The target is an EthD domain-containing protein from Clonostachys. Its binding site combines a helical face with nearby strands and loops, mixing hydrophobic and charged side chains.

Target sequence: MEEWSLTQNTNRDRMETVSSQTTTVFILLARKEGTTIAEFKEYYETQHVPLIARLVFQGDLQPLSYGRNYVNRNNTGSLIGGGAASWVHDCITTVVCRDTTHRDAIFAEFIRQGAAIGADEANFLDRSKSTMIFPGESLVTVPTDGL

Starting minibinder, 94 residues: DPRGRLVELLDLIRDFFRNVADEDDDESQDFIERLAEESQDLDDMTDEELIEFIEELIEELRELARDNPDMRWDLSIMAAVLQSLLDRMRAAAQ

Folding the sequences together gives this model.
Amino acid sequence: MEEWSLTQNTNRDRMETVSSQTTTVFILLARKEGTTIAEFKEYYETQHVPLIARLVFQGDLQPLSYGRNYVNRNNTGSLIGGGAASWVHDCITTVVCRDTTHRDAIFAEFIRQGAAIGADEANFLDRSKSTMIFPGESLVTVPTDGL
Amino acid sequence: DPRGRLVELLDLIRDFFRNVADEDDDESQDFIERLAEESQDLDDMTDEELIEFIEELIEELRELARDNPDMRWDLSIMAAVLQSLLDRMRAAAQ
């Protein structure tokens, strides 16, 4: 692979780094103490996700996608690396937004609905061990094809 | 419109504290009172003064988040959304 300049090569053979066209919020969730991962997932998918869709993800506030990526702790290949033993989160949720304006509008509605959302979260997750990440800069490296 | 968006966010913050914050929490009540007082003058502020107002508001929200674990999640979202507005205002002023 030639690494001198992405702008000097054919589209088929090169990768380019660009700013992401979307903005993703990452939500790292730890389950409520005393629950199993299965109980956490079942509540999240059957109770909390539909609640969020009803309260927040309506009309112009619908994200491009609302994803849940559950950590498999029962498989030795699922958490790899030096931090694996201390990893506390059970799910990495993504909210993919069109841009930062769309993201901010969505999350302003999360704040507006905060009492109802917080009450439901108390049934299945532990906010004190959970983290939300609004990325500062999102860069992607993609094939230069067809552009 | 940054000024219109700021007014909307201030209303959201006040509504949050009215609906979620403990009425007996002096720190939260002092913050709400200061916010109401300071926001009366928004129309008279220059863009530079608005930027300073938002910077101070963000710091106050972060301080409240440190002192109030039960509200930390929501306060941190407020600070992040205001920071996004601040960044847009700073870019427009250049």
């Amino acid at each position: 692979m030639e690494e001198w300049s992405l702008t000097q090569n054919t589209n088929r053979d090169r990768m380019e780094t660009v700013s992401s066209q979307t903005t993703t919020v990452f939500i790292l969730l730890a389950r409520k103490e005393g629950t199993t991962i299965a109980e956490f997932k079942e509540y999240y998918e059957t109770q909390h996700v539909p609640l969020i869709a009803r309260l927040v993800f309506q009309g112009d506030l619908q994200p491009l996608s609302y994803g849940r990526n559950y950590v498999n702790r029962n498989n030795t290949g699922s958490l790899i690396g030096g931090g694996a033993a201390s990893w506390v989160h059970d799910c990495i949720t993504t909210v993919v937004c069109r841009d930062t304006t769309h993201r901010d509008a969505i999350f302003a509605e999360f704040i507006r609905q905060g009492a109802a959302i917080g009450a439901d979260e108390a049934n299945f997750l532990d906010r004190s061990k959970s983290t939300m990440i609004f990325p500062g800069e999102s860069l992607v490296t993609v094939p230069t094809d067809g552009l | 419109d940054p000024r219109g968006r700021l007014v909307e966010l201030l209303d959201l913050i006040r509504d949050f504290f009215r609906n979620v914050a403990d009425e007996d929490d002096d720190e939260s009540q002092d913050f709400i009172e200061r916010l109401a007082e300071e926001s009366q003058d928004l129309d008279d502020m220059t863009d530079e003064e608005l930027i300073e107002f938002i910077e101070e508001l963000i710091e106050e929200l972060r301080e409240l988040a440190r002192d109030n674990p039960d509200m930390r999640w929501d306060l941190s979202i407020m600070a992040a959304v205001l920071q996004s507005l601040l960044d847009r205002m700073r870019a427009a002023a250049q």

All structures and binding effects here are computed predictions, not laboratory measurements. Each step makes one swap in the reference, the best binder so far.

## Step 1: Position 77

How does I to Y at position 77, in binder helix 4, change binding?

Result: It sharply erodes predicted binding. Tyrosine keeps isoleucine's contacts with target F107, I111 and M132 and adds F110, while binder W73 gains target L29 and E121. Despite the added contacts, a bulky ring may fit this hydrophobic patch poorly.

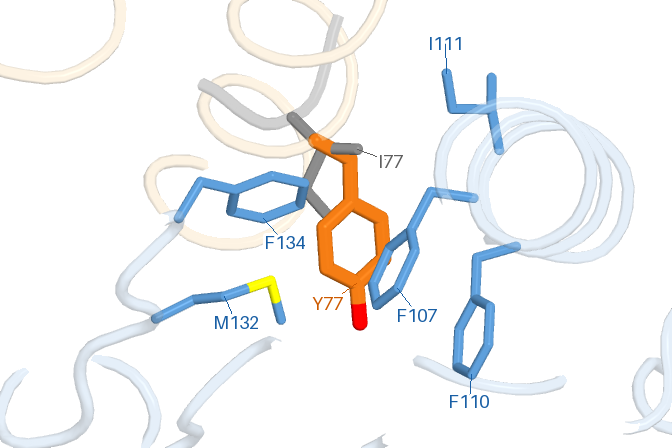
I to Y at position 77 (old side chain gray, new orange), with target F107, F110, I111, M132 and F134 in blue. In every panel, a dashed line is a polar contact in that particular model; the discussion ignores those that don't recur across predictions.

## Step 2: Position 78

Would M to F at position 78, in helix 4, be preferred over the reference?

Result: No, the reference is predicted to bind better. Both residues meet target I111, but binder L12 loses target A108. Flexible methionine may be easier to accommodate.

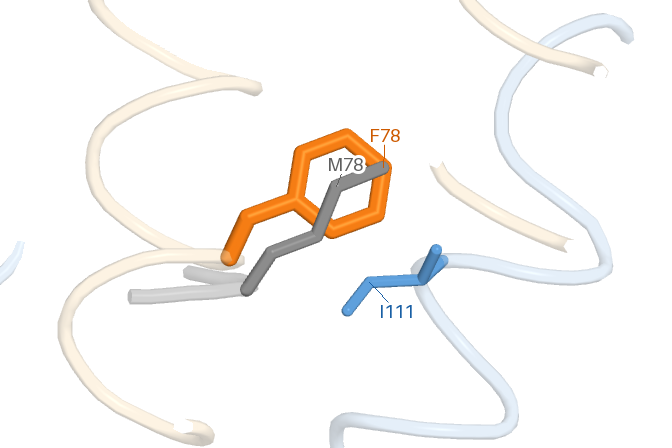
M to F at position 78, beside target I111.

## Step 3: Position 80

True or false: A to L at position 80, in helix 4, weakens binding.

Result: False; modelled binding is about the same, so alanine stays. Either residue touches target F134, and binder I77 now reaches it too, without evident benefit.

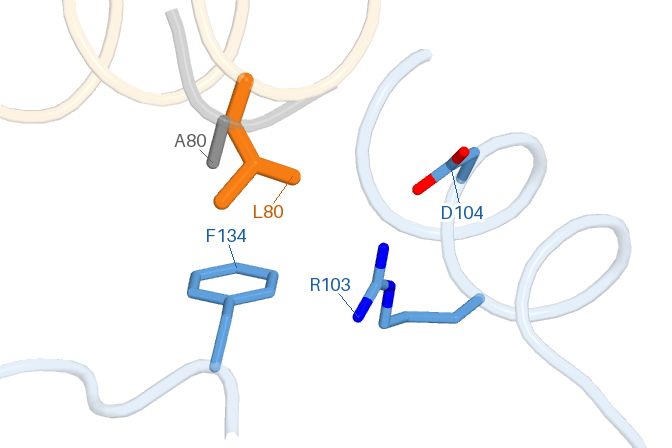
A to L at position 80, with target R103, D104 and F134.

## Step 4: Position 84

Does S to D at position 84, in helix 4, retain, exceed or fall short of the reference's binding?

Result: It falls short in the prediction. Serine's hydrogen bond to target D104 gives way to neighboring negative charges, which probably repel.

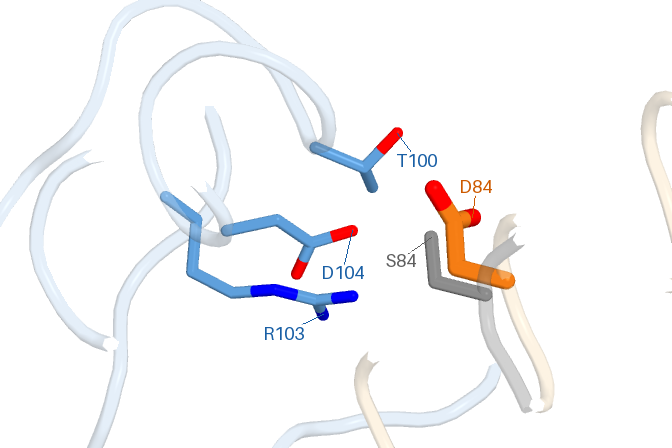
S to D at position 84, with target T100, R103 and D104.

## Step 5: Position 12

What does L to F at position 12, in helix 1, do to binding?

Result: It greatly weakens predicted binding. Leucine rests against target A108, I111 and R112. The ring may be too large, but the complex cannot be modelled reliably, so its contacts are unknown.

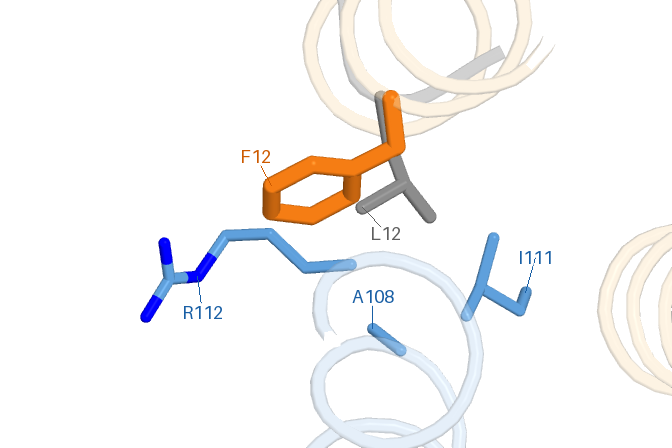
L to F at position 12, with target A108, I111 and R112.

## Step 6: Position 74

Is D to E at position 74, in helix 4, preferable to the reference?

Result: Yes, it is predicted to bind better and becomes the reference. The salt bridge to target R127 persists, binder W73 gains a hydrogen bond to the target's S130 backbone, and binder I77 adds target F110 and F134. Glutamate's extra reach may let these neighbors settle in.

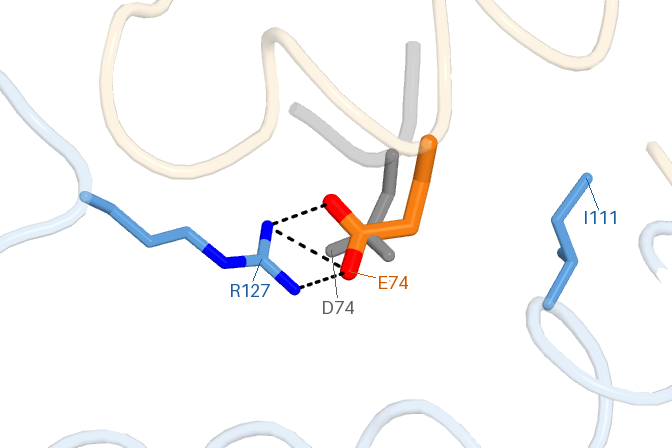
D to E at position 74, with target I111 and R127.

## Step 7: Position 73

True or false: with W to R at position 73, in helix 4, the design binds less well.

Result: True, as modelled. Tryptophan's hydrogen bond and broad contact with target I27, R127 and S130 through M132 disappear. Arginine touches target F110 and pairs with E121, but lies near positive R127. Binder I77 and S84 also lose contacts, and the new salt bridge apparently cannot compensate.

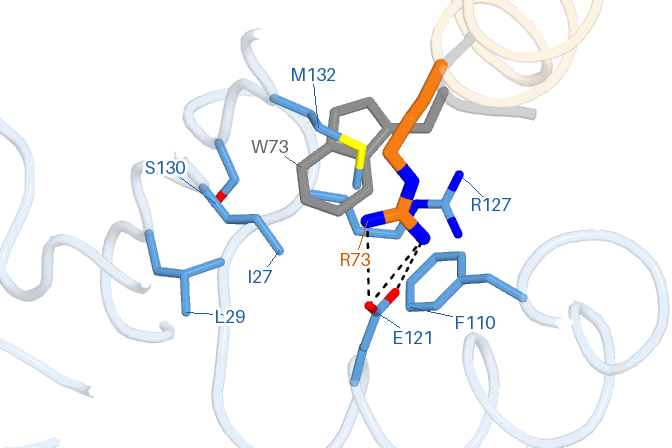
W to R at position 73, with target I27, F110, E121, R127, S130 and M132.

## Step 8: Position 12

Does L to I at position 12 match, beat or trail the reference?

Result: It trails in predicted binding. Isoleucine still meets target A108, I111 and R112, but binder I77 loses target F134, and binder S84 loses a hydrogen bond to target R103. Branching nearer the backbone may disturb the wider fit.

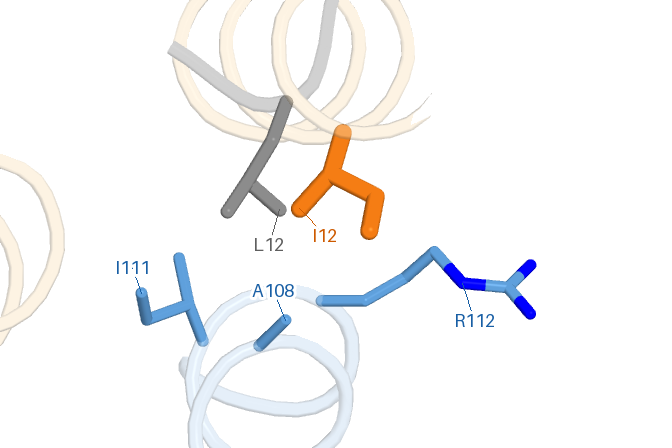
L to I at position 12, with target A108, I111 and R112.

## Step 9: Position 74

How does E to Q at position 74 affect binding?

Result: Computed binding drops steeply. Neutral glutamine forfeits the salt bridge and only grazes target G114, G118, E121 and R127. The binder shifts, its F16 leaving target I111 and its I77 leaving target F110 and F134. The charge seems to anchor it.

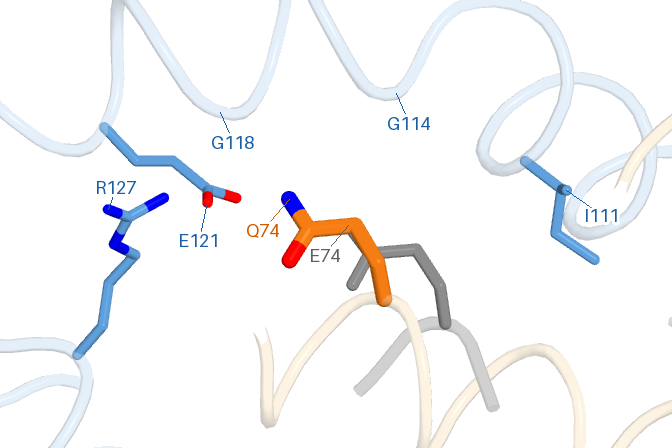
E to Q at position 74, with target I111, G114, G118, E121 and R127.

## Step 10: Position 12

Would L to R at position 12 engage the target better?

Result: No, the prediction favors the reference. Arginine forms a salt bridge with target E109 but loses I111 and brings positive charge beside R112, costs that probably outweigh the gain.

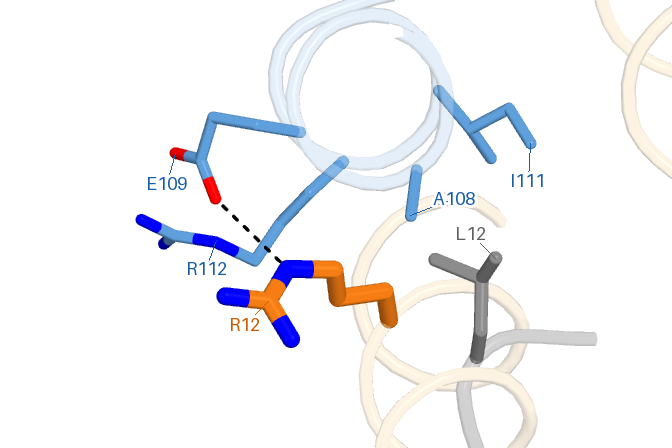
L to R at position 12, with target A108, E109, I111 and R112.

## Step 11: Position 12

True or false: L to E at position 12 reduces binding.

Result: True, and the predicted loss is large. Glutamate pairs with target R112 but gives up leucine's packing against A108, I111 and R112. Nonpolar contact appears to matter more here than complementary charge.

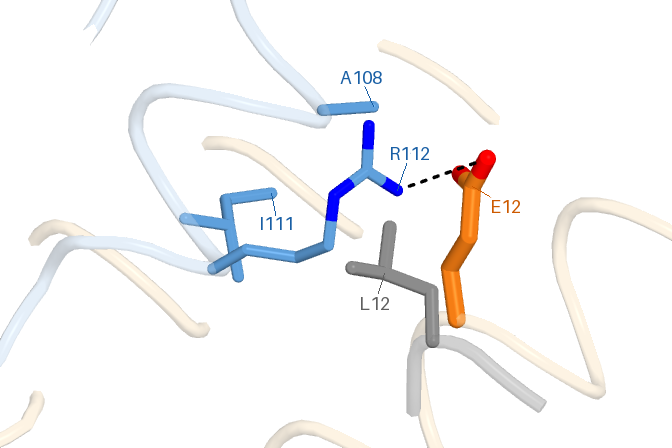
L to E at position 12, with target A108, I111 and R112.

## Step 12: Position 74

Does E to A at position 74 retain, exceed or fall short of the reference's binding?

Result: It is predicted to fall far short. Alanine cannot pair with target R127 and merely brushes I111, while binder F16 and I77 lose contacts. As with glutamine, the missing charge is the likely cause.

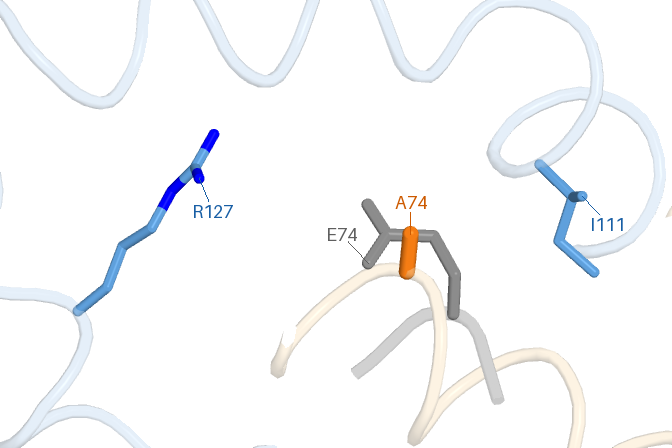
E to A at position 74, with target I111 and R127.

## Step 13: Position 5

What effect does R to K at position 5, in helix 1, have?

Result: Expected binding hardly changes, and arginine stays. It only skims target T101, and lysine finds no lasting partner, suggesting a peripheral position.

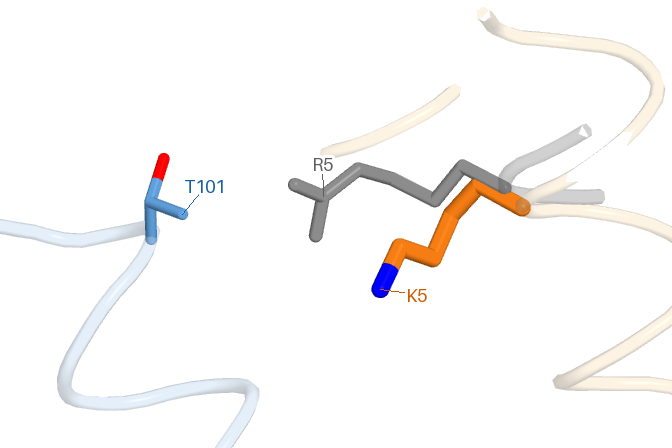
R to K at position 5, with target T101.

## Step 14: Position 12

Would L to Q at position 12 be preferred?

Result: No, the reference is predicted to bind far better. Glutamine keeps target A108 but loses I111 and R112, and binder I77 loses target F134. A polar amide seems a poor substitute for leucine's hydrophobic tip.

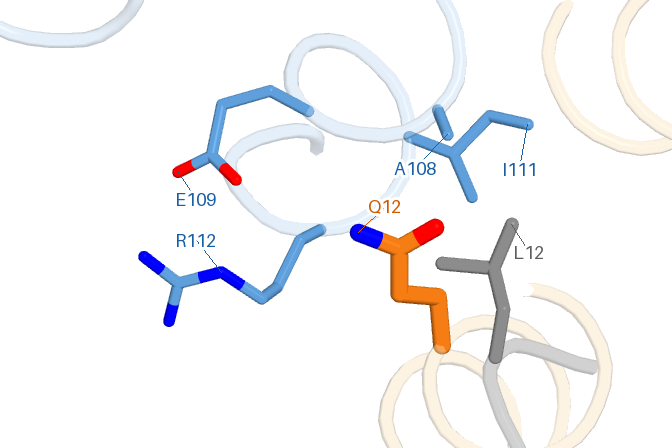
L to Q at position 12, with target A108, E109, I111 and R112.

## Step 15: Position 77

True or false: with I to W at position 77, the design no longer binds as well.

Result: True; modelled binding weakens. Tryptophan gains target D104 and A108 but loses F110 and M132, and binder S84 loses its bond to target R103. Like tyrosine, it may be too bulky to sit as isoleucine does.

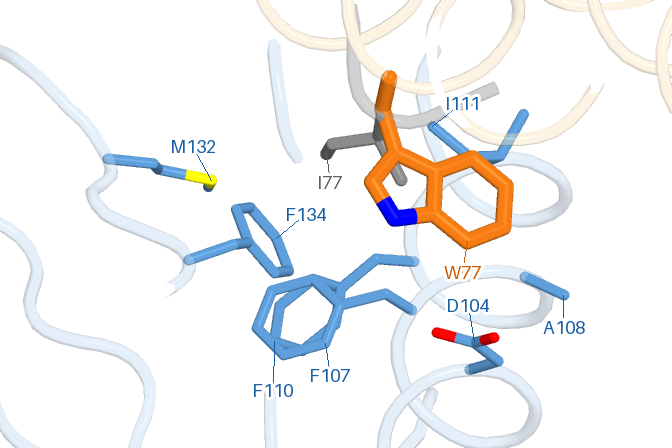
I to W at position 77, with target D104, F107, A108, F110, I111, M132 and F134.

## Step 16: Position 80

Does A to R at position 80 match, beat or trail the reference?

Result: Its predicted binding trails. Arginine keeps the contact with target F134 but approaches R103, which probably repels it. Binder S84 loses its bond to that arginine, and binder W73 loses target I27.

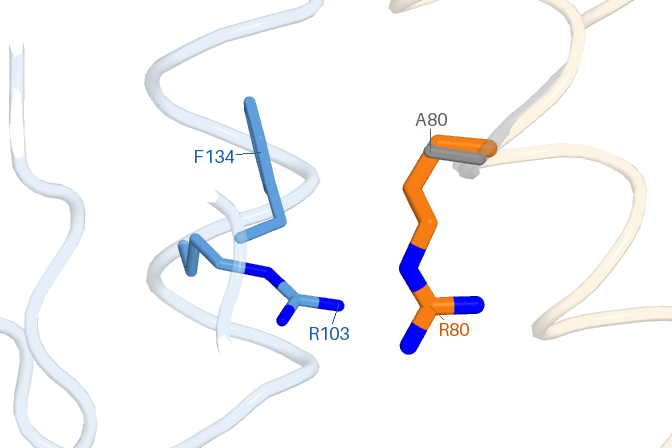
A to R at position 80, with target R103 and F134.

## Step 17: Position 81

How does V to I at position 81, in helix 4, change binding?

Result: It boosts predicted binding, and the swap is kept. Isoleucine preserves valine's contact with target D104 and also reaches A108, plausibly filling a small gap with its extra carbon.

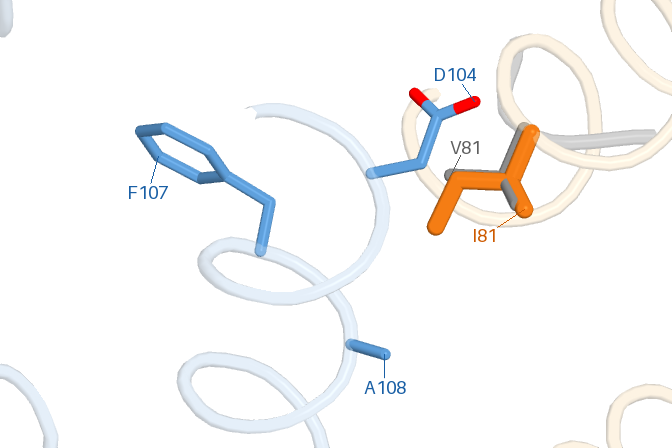
V to I at position 81, with target D104, F107 and A108.

## What the predictions favor

The best design carries D to E at position 74 and V to I at position 81, and is predicted to bind far better than the start.

Final sequence: DPRGRLVELLDLIRDFFRNVADEDDDESQDFIERLAEESQDLDDMTDEELIEFIEELIEELRELARDNPDMRWELSIMAAILQSLLDRMRAAAQ

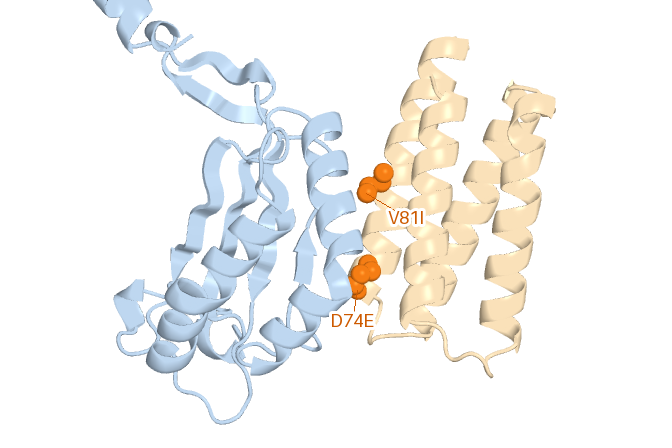
The final complex, target pale blue and binder pale orange, with side chains that differ from the start as orange spheres.

The predictions favor a hydrophobic interface flanked by polar anchors. On binder helix 1, position 12 prefers leucine against target A108, I111 and R112 over every alternative tried. On helix 4, position 73 favors tryptophan across the target's strands and loop, 77 favors isoleucine among the target's phenylalanines, 78 methionine beside target I111, and 81 isoleucine reaching target A108.

For the anchors, the models favor a negative charge at binder position 74, preferably glutamate, facing target R127, and serine at 84 hydrogen bonding to target R103 and D104. Binder position 80 accepts alanine or leucine, and position 5 arginine or lysine.

The predictions argue against large rings at 12, 77 and 78, a neutral residue at 74, like charges beside target R103 or D104, and trading hydrophobic contact at 12 or 73 for a salt bridge.